Designing a minibinder against a mite cyclin-domain protein

This site mixes greasy side chains with charged ones, most of them acidic, on a largely helical surface. A binder has to cover the nonpolar parts without cutting charges off from water and leaving them unpaired. The target is a cyclin N-terminal domain-containing protein from Astigmata, possibly just one domain of it, and the binder has 66 residues.

Target sequence: MERKNAIELAIKSAIHLQLHSDTICTACQYLHRFYYYIDTIVKEDCSDATNQLRNCDTGIVVTTCLYIASKTNENHVRLSELISSVYHHVKAKQANMTVINYDNYQLLTKEEKNYWKLRDSVVEFEFYLLRVLQFNLTIDLPHKYLIFYLKSLSDWIHNNTLIEELFLLSWSLLNDYYCHHPESGKCKPNQCALACIQLAIKIISPKIRPLIENKQTNKCWYTNFDNSLKSDQIEIIIDQVLSITSTEHE

Starting binder: MTKEQKIRILSIMREYMPLEQFLQFFTLHLDDRDEIMNIMYEQLYVENGTTDEEIQKAIEKVKAII

Here is the predicted structure of the unmutated complex.
Amino acid sequence: MERKNAIELAIKSAIHLQLHSDTICTACQYLHRFYYYIDTIVKEDCSDATNQLRNCDTGIVVTTCLYIASKTNENHVRLSELISSVYHHVKAKQANMTVINYDNYQLLTKEEKNYWKLRDSVVEFEFYLLRVLQFNLTIDLPHKYLIFYLKSLSDWIHNNTLIEELFLLSWSLLNDYYCHHPESGKCKPNQCALACIQLAIKIISPKIRPLIENKQTNKCWYTNFDNSLKSDQIEIIIDQVLSITSTEHE
Amino acid sequence: MTKEQKIRILSIMREYMPLEQFLQFFTLHLDDRDEIMNIMYEQLYVENGTTDEEIQKAIEKVKAII
């Protein structure tokens, strides 16, 4: 449950700060790896360092993941802006349980004593988080594969409106998958891209399916891009994408 | 719901909802029948180029899947 709350907080804050989709997805992958570590490795280790990781505030974890991701992807953002955005989104979520006016909290900047306390916590946690991630900060994200495959498909379809619709839908599916599903990072990124395009094709099916299927060979269109990809694997990824749930009602 | 049922519901919703509006809702809880139906009934009050008769037909199609 805490992982889902952290993901929602990260997405809201990242959108507020207009971070790029690849930065948001990278931060969410760091969150998936961090909570996997907490759920598996920390249960067996009672050291003081492990207890600090287990008890760290969700806002600090999210801020740190976003900050590292912004640096890794060269999507620069000031740490002060991250701290302020995450803090206000935490307070906004708390207000849904109480009657609080959050307009007065837009002043959480360098002049607030809470700002410096949060900044010190983020700087300290960054050291621990980098060790949890084993300094493996670069994520081979599927976005480049998606763009490449859709450019190739545009040569087959010859309909710019339909290709644009396919791109927007598959792009949204891919971002939601990588942000929300903890297994997304374990699948090959090119296959994730192909699966999201395939799902998008199924959703808009009568407009597009006749244009891309090779009826003479009964081969699926995606085997042209990855001849090792079996239909079972693509369907597993599609199942995962369709199992995404929103936490806004909880 | 099965994967095939979820895809069919999404296909029906996309058919009558403009793409930009559809993209706001496709991450819905597709296992929440009441949420899906509320979104579809709300389309009767939104000017989106789809007639009330088309929306009502889509509602009936989704009810048959659920």

All structures and binding outcomes here are computed, and none has been checked by experiment.

Changes are always to the binder, and residues numbered above 66 are always the target's. At the start, the binder's first helix lies against L199, K202, I203 and L242, while its second runs along L168, L169, S172 and L173. Each round makes one change to the working design, initially the starting binder.

Round 1. In what direction, if any, would L23F move binding to the target?

Prediction: Downward. Binder L23, in the second helix, rests against L168 and L169. Phenylalanine keeps L169 and reaches S172 but gives up L168, and binder F26 loses S172. A flat ring seems to fit this spot less well than a branched side chain. Leucine stays.

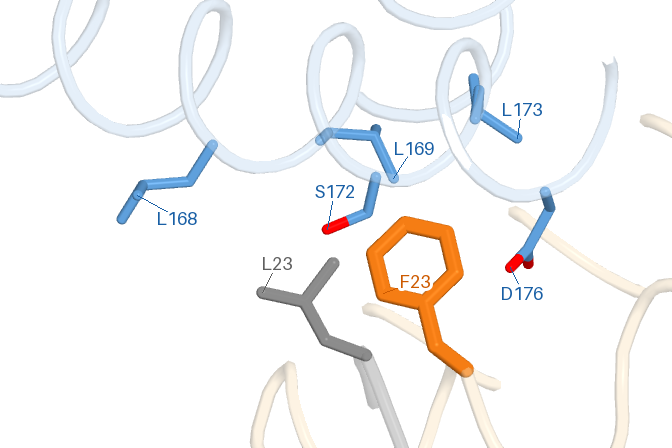
L23F near target L168, L169 and S172, with the old side chain gray, the new one orange and target residues blue. Dashes in these pictures mark polar contacts in a single prediction; some don't hold up in repeat predictions, and the text doesn't count them.

Round 2. Would ordering L23A give me a better binder than I have now?

Prediction: No, a worse binder. Alanine loses both L168 and L169 and only grazes S172. Its methyl group is probably too short to cover those leucines, so L23 remains.

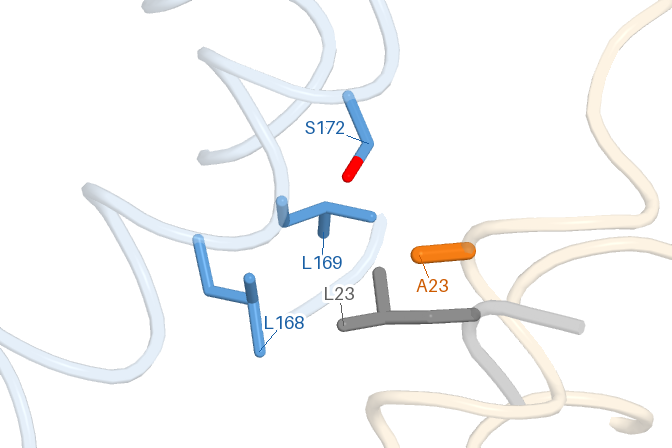
L23A with target L168, L169 and S172.

Round 3. Compare the F26W variant with the working design: which should bind more tightly?

Prediction: Neither; they look equivalent. Binder F26, in the second helix, spans L169, S172, L173 and D176. Tryptophan keeps only L173 and D176, and binder K6 loses its hold on L242. The contacts do not explain why these losses cost so little. The change is not kept.

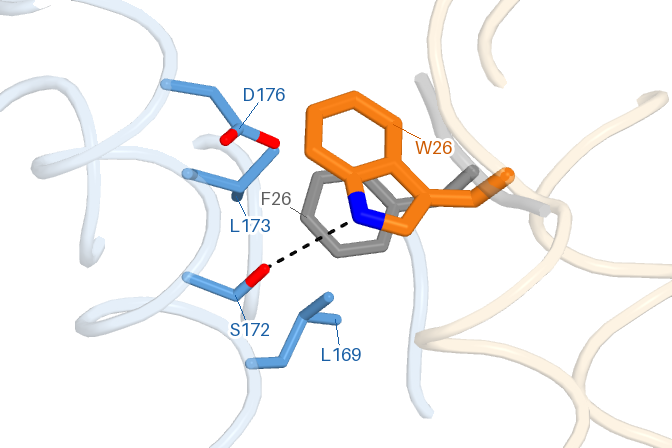
F26W with target L169, S172, L173 and D176.

Round 4. Characterise the binding outcome of F22I.

Prediction: Impaired binding. From the second helix, binder F22 bridges L169 and I203, whereas isoleucine makes no lasting contact. Binder L19 picks up L169 and F26 picks up I203, but F26 loses S172 and binder E4 comes close to the like charge of E235. Isoleucine probably lacks the ring's reach, and F22 is retained.

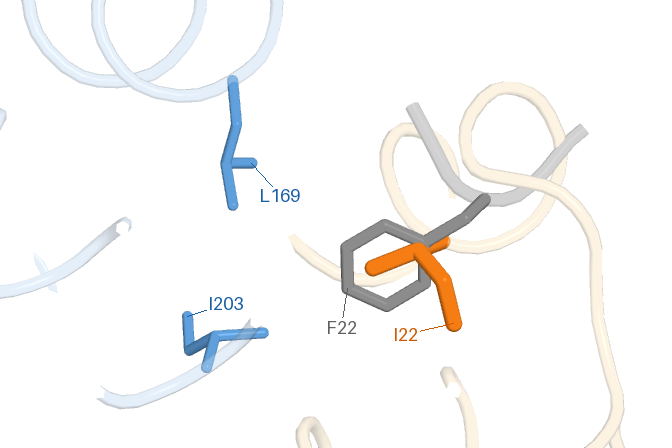
F22I with target L169 and I203.

Round 5. True or false: the T27Y variant binds less tightly than the working design.

Prediction: False; binding is roughly equal. Binder T27, late in the second helix, only brushes D176 and I244. Tyrosine lies against both and hydrogen-bonds to D176, while binder F26 loses S172. The new bond may do little more than replace those the aspartate makes with water. The working design is unchanged.

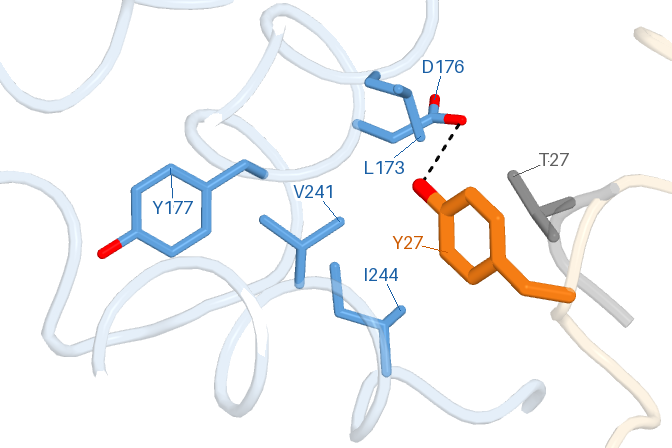
T27Y with target L173, D176, Y177, V241 and I244.

Round 6. Assess whether the L28E variant is likely to gain or lose affinity.

Prediction: Likely to lose affinity, by a wide margin. Binder L28, in the loop after the second helix, makes only glancing contact with I244. With glutamate, the binder cannot be placed reliably on the target. Repulsion from nearby E248 is one possibility, but there are no dependable contacts to test it against. Leucine stays.

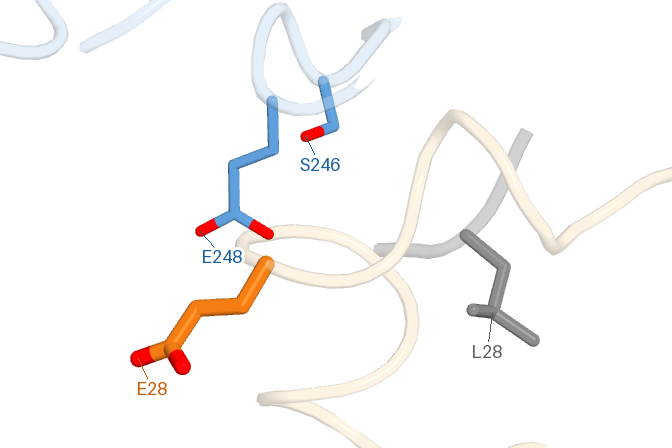
L28E laid onto the earlier design's position, with target S246 and E248.

Round 7. In what direction, if any, would T27I move binding?

Prediction: Upward. Where threonine brushes D176 and I244, isoleucine sits against both and adds L173 and V241. It keeps threonine's branched shape but swaps the hydroxyl for more hydrocarbon. Tyrosine does not engage L173 or V241, so covering these nonpolar residues plausibly explains the gain. T27I joins the working design.

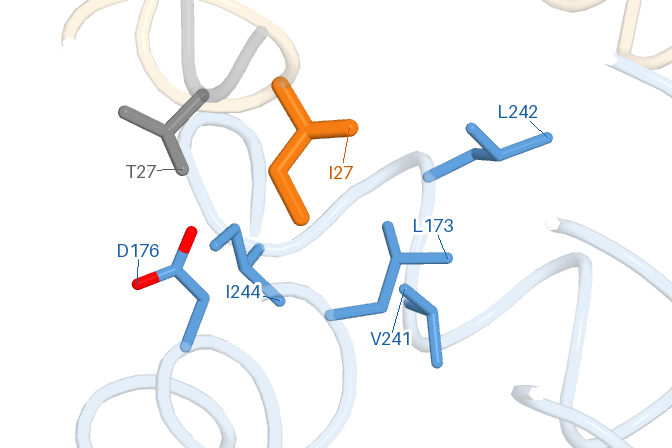
T27I with target L173, D176, V241, L242 and I244.

Round 8. Would ordering Q21E give me a better binder than I have now?

Prediction: No, a much worse binder. Binder Q21, in the second helix, has no persistent target contact, yet the glutamate variant finds no dependable placement. Extra negative charge may be unwelcome near an acidic site, though the contacts give no explanation. Glutamine is retained.

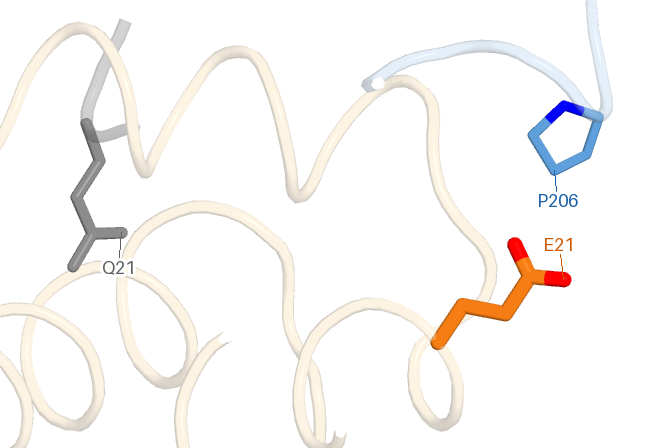
Q21E laid onto the earlier design's position, with target P206.

Round 9. Compare the L10F variant with the working design: which should bind more tightly?

Prediction: The working design, by far. Binder L10, in the first helix, leans on I203. Phenylalanine keeps that contact and adds L242, but binder K3 loses I238 and F26 loses S172 and L173. The larger ring may act as a wedge that disturbs both helices. L10 stays.

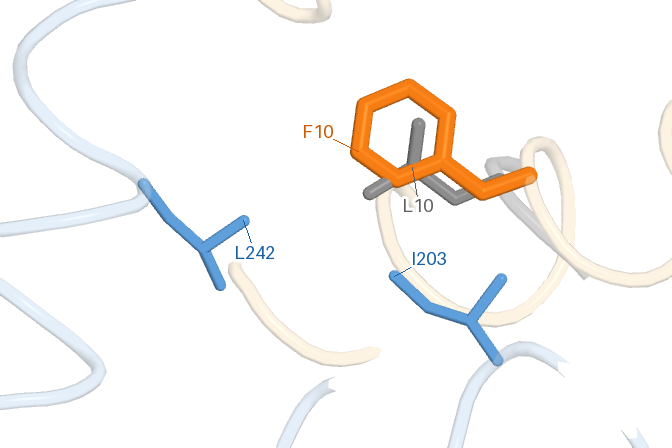
L10F with target I203 and L242.

Round 10. Characterise the binding outcome of R14Q.

Prediction: Impaired binding. Binder R14, in the first helix, forms a salt bridge with E165, although it also sits near the positive K207. Neutral glutamine gives up both and settles against I203 and I204, while binder D32 gains a hydrogen bond to H249. The salt bridge appears to be worth more than these gains, and arginine remains.

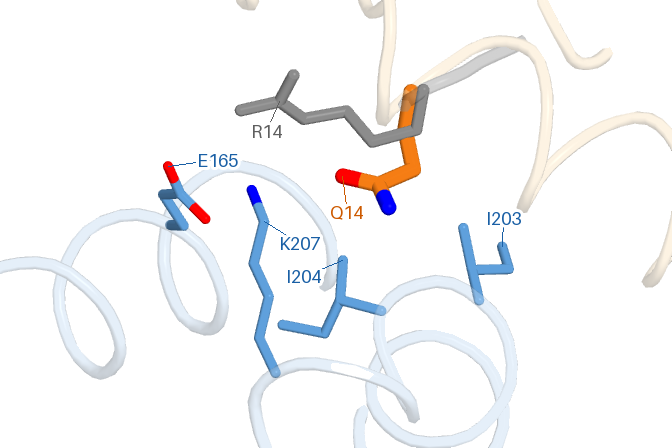
R14Q with target E165, I203, I204 and K207.

Round 11. True or false: with T27I now in place, the L23F variant binds less tightly than the working design.

Prediction: True, it binds far less tightly. The ring again gives up L168, this time lying against L169, S172 and L173. Binder L19 loses E165 and F26 loses S172. Both replacements tried at position 23 forfeit L168, which suggests that leucine's fit there matters. It stays.

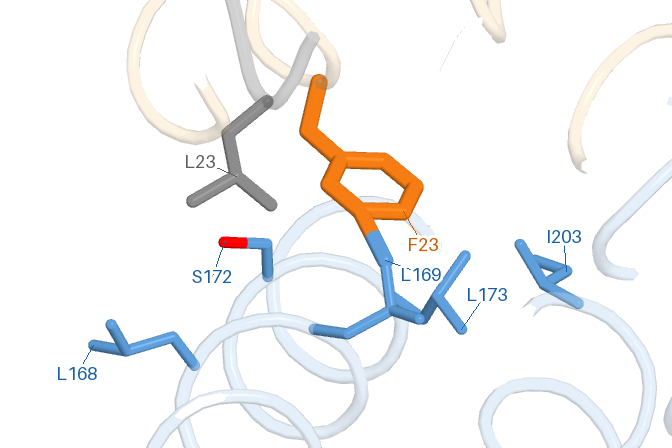
L23F with target L168, L169, S172, L173 and I203.

Round 12. Assess whether the R14W variant is likely to gain or lose affinity.

Prediction: Likely to lose a great deal. Tryptophan touches E165, L169, I203 and I204 but cannot form arginine's salt bridge. Binder L23 gains S172, while L19 loses E165 and F26 loses S172 and L173. As with glutamine, the missing charge pair is a likely cost, and bulk may add to it by nudging the second helix. R14 is kept.

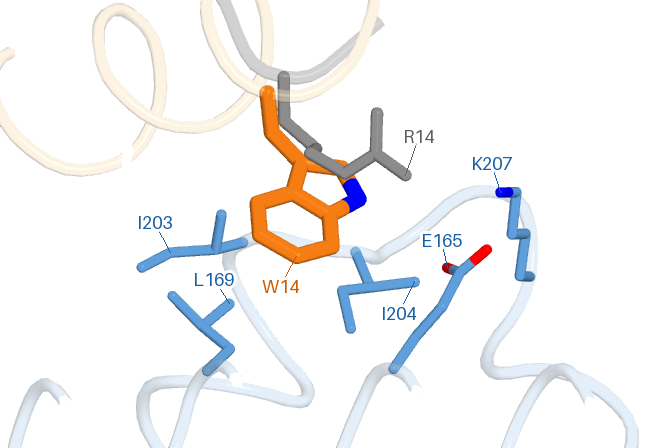
R14W with target E165, L169, I203, I204 and K207.

Round 13. In what direction, if any, would F22Y move binding?

Prediction: Sharply downward. Tyrosine loses phenylalanine's contacts with L169 and I203, and the binder moves on the target. Binder F25 now meets target I15, I24 and N175, while binder K3 loses I238, L23 loses L168 and L28 loses H180. The added hydroxyl probably suits this nonpolar spot poorly. Like isoleucine, tyrosine fails to bridge it, so F22 stays.

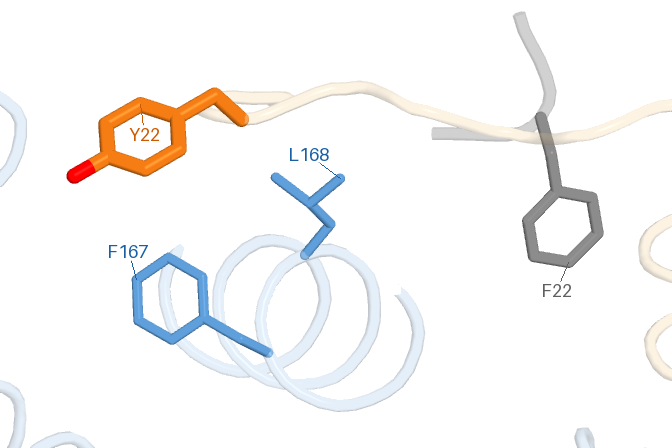
F22Y with target F167 and L168, the old binder laid onto the new arrangement.

Round 14. Would ordering D31Q give me a better binder than I have now?

Prediction: No, a far worse binder. Binder D31, in the third helix, hydrogen-bonds to T245 and the backbone of S246. Glutamine instead bonds to the backbone of L242 and merely rests on T245. The binder shifts, and its I27 loses D176. The short carboxylate may be what holds this region in register. The change is dropped.

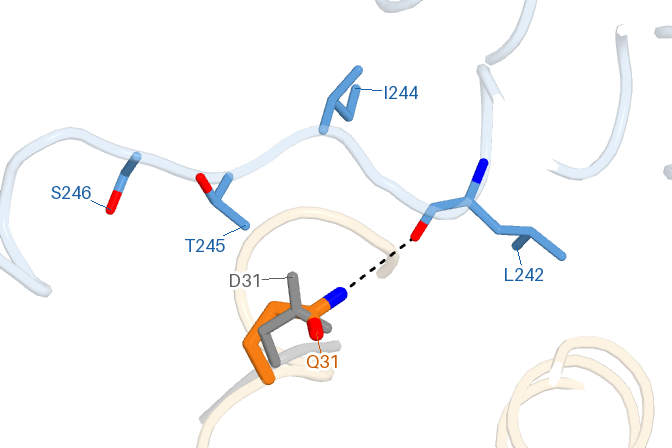
D31Q with target L242, I244, T245 and S246.

Round 15. Compare the L19K variant with the working design: which should bind more tightly?

Prediction: The working design. Binder L19, early in the second helix, now lies against E165 and L169. Lysine only skims L168 and forms no salt bridge with E165. Binder L23 gains a backbone hydrogen bond to S172 and R14 moves clear of K207, while F26 loses S172. Lost nonpolar cover is the likely cost, and leucine remains.

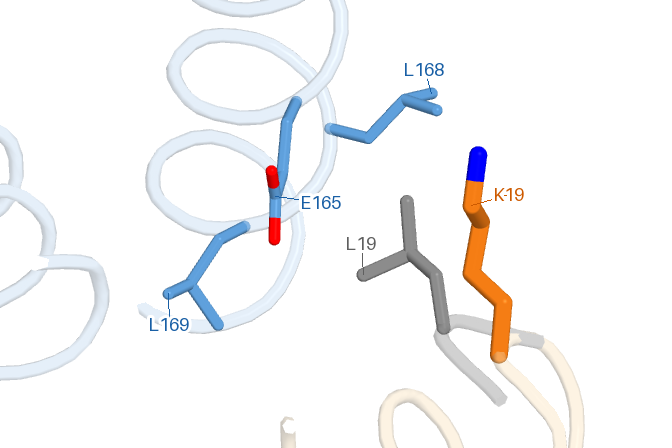
L19K with target E165, L168 and L169.

Round 16. Characterise the binding outcome of H29P.

Prediction: Greatly improved binding. Binder H29, in the loop between the second and third helices, has no stable target contact by this stage, and proline only grazes target E8 and K12. The binder settles differently, however: its I7 gains I203, F25 gains T245, and the backbone of L30 hydrogen-bonds to target E8. Meanwhile binder K3 loses I238, and I27 loses D176 and I244. Proline restricts the backbone, so it may help by setting the loop's shape. H29P joins the working design.

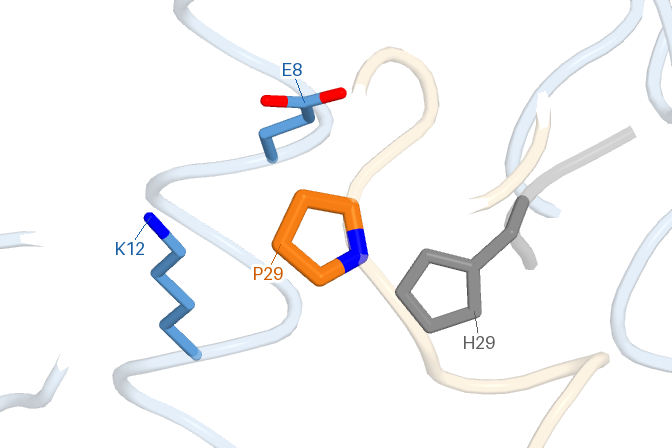
H29P with target E8 and K12, the old binder laid onto the new arrangement.

Round 17. True or false: the M1Y variant binds less tightly than the working design.

Prediction: False; binding is roughly equal. At the binder's N-terminus, methionine and tyrosine both make only fleeting contact with S246 and E248. This end is probably too loosely engaged for the side chain to matter much. Methionine stays.

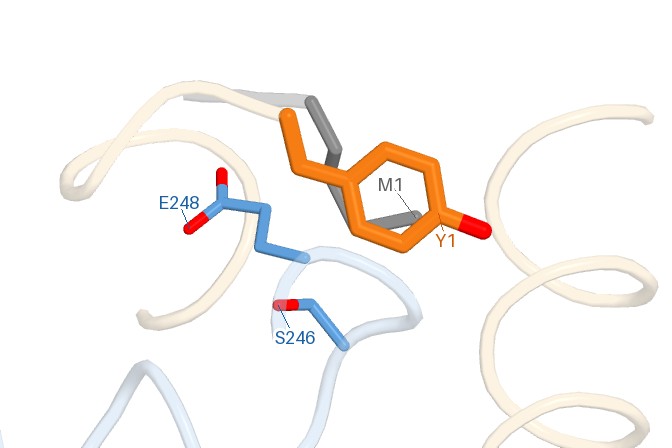
M1Y with target S246 and E248.

The best design overall carries T27I and H29P. It is predicted to bind far better than the starting binder, and its interface is modelled with confidence.

Final binder: MTKEQKIRILSIMREYMPLEQFLQFFILPLDDRDEIMNIMYEQLYVENGTTDEEIQKAIEKVKAII

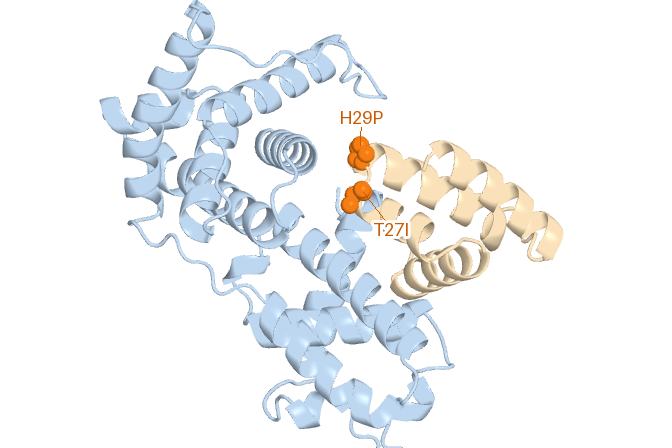
The final complex, with the target pale blue, the binder pale orange and side chains that differ from the start as orange spheres.

The predictions favor a closely fitted nonpolar core. On the binder's first helix, I7 and L10 cover I203, with I7 also reaching L199, K202 and L242. On the second, L19, F22, L23 and F26 cover the strip around L168, L169 and L173. Leucine is preferred at 10, 19 and 23 and phenylalanine at 22, while 26 tolerates tryptophan. Isoleucine is favored at 27, although its contacts change once proline at 29 repositions the binder.

Around that core, the predictions favor positive side chains facing the target's acids: binder K3 with E235 and D239, R14 with E165, and R33 with D176. Of these, only R14 is tested by substitution. Binder K6, S11 and D34 hydrogen-bond to the target's backbone, and L30 bonds through its own backbone to target E8.

The predictions argue against aromatic rings at binder positions 10 and 23, alanine at 23, isoleucine or tyrosine at 22, lysine at 19, removing the charge at 14, and glutamate at 21 or 28. They also disfavor glutamine at 31, at least before the proline is in place. Extra contacts alone are a poor guide, since a larger side chain can gain them while its neighbours lose theirs.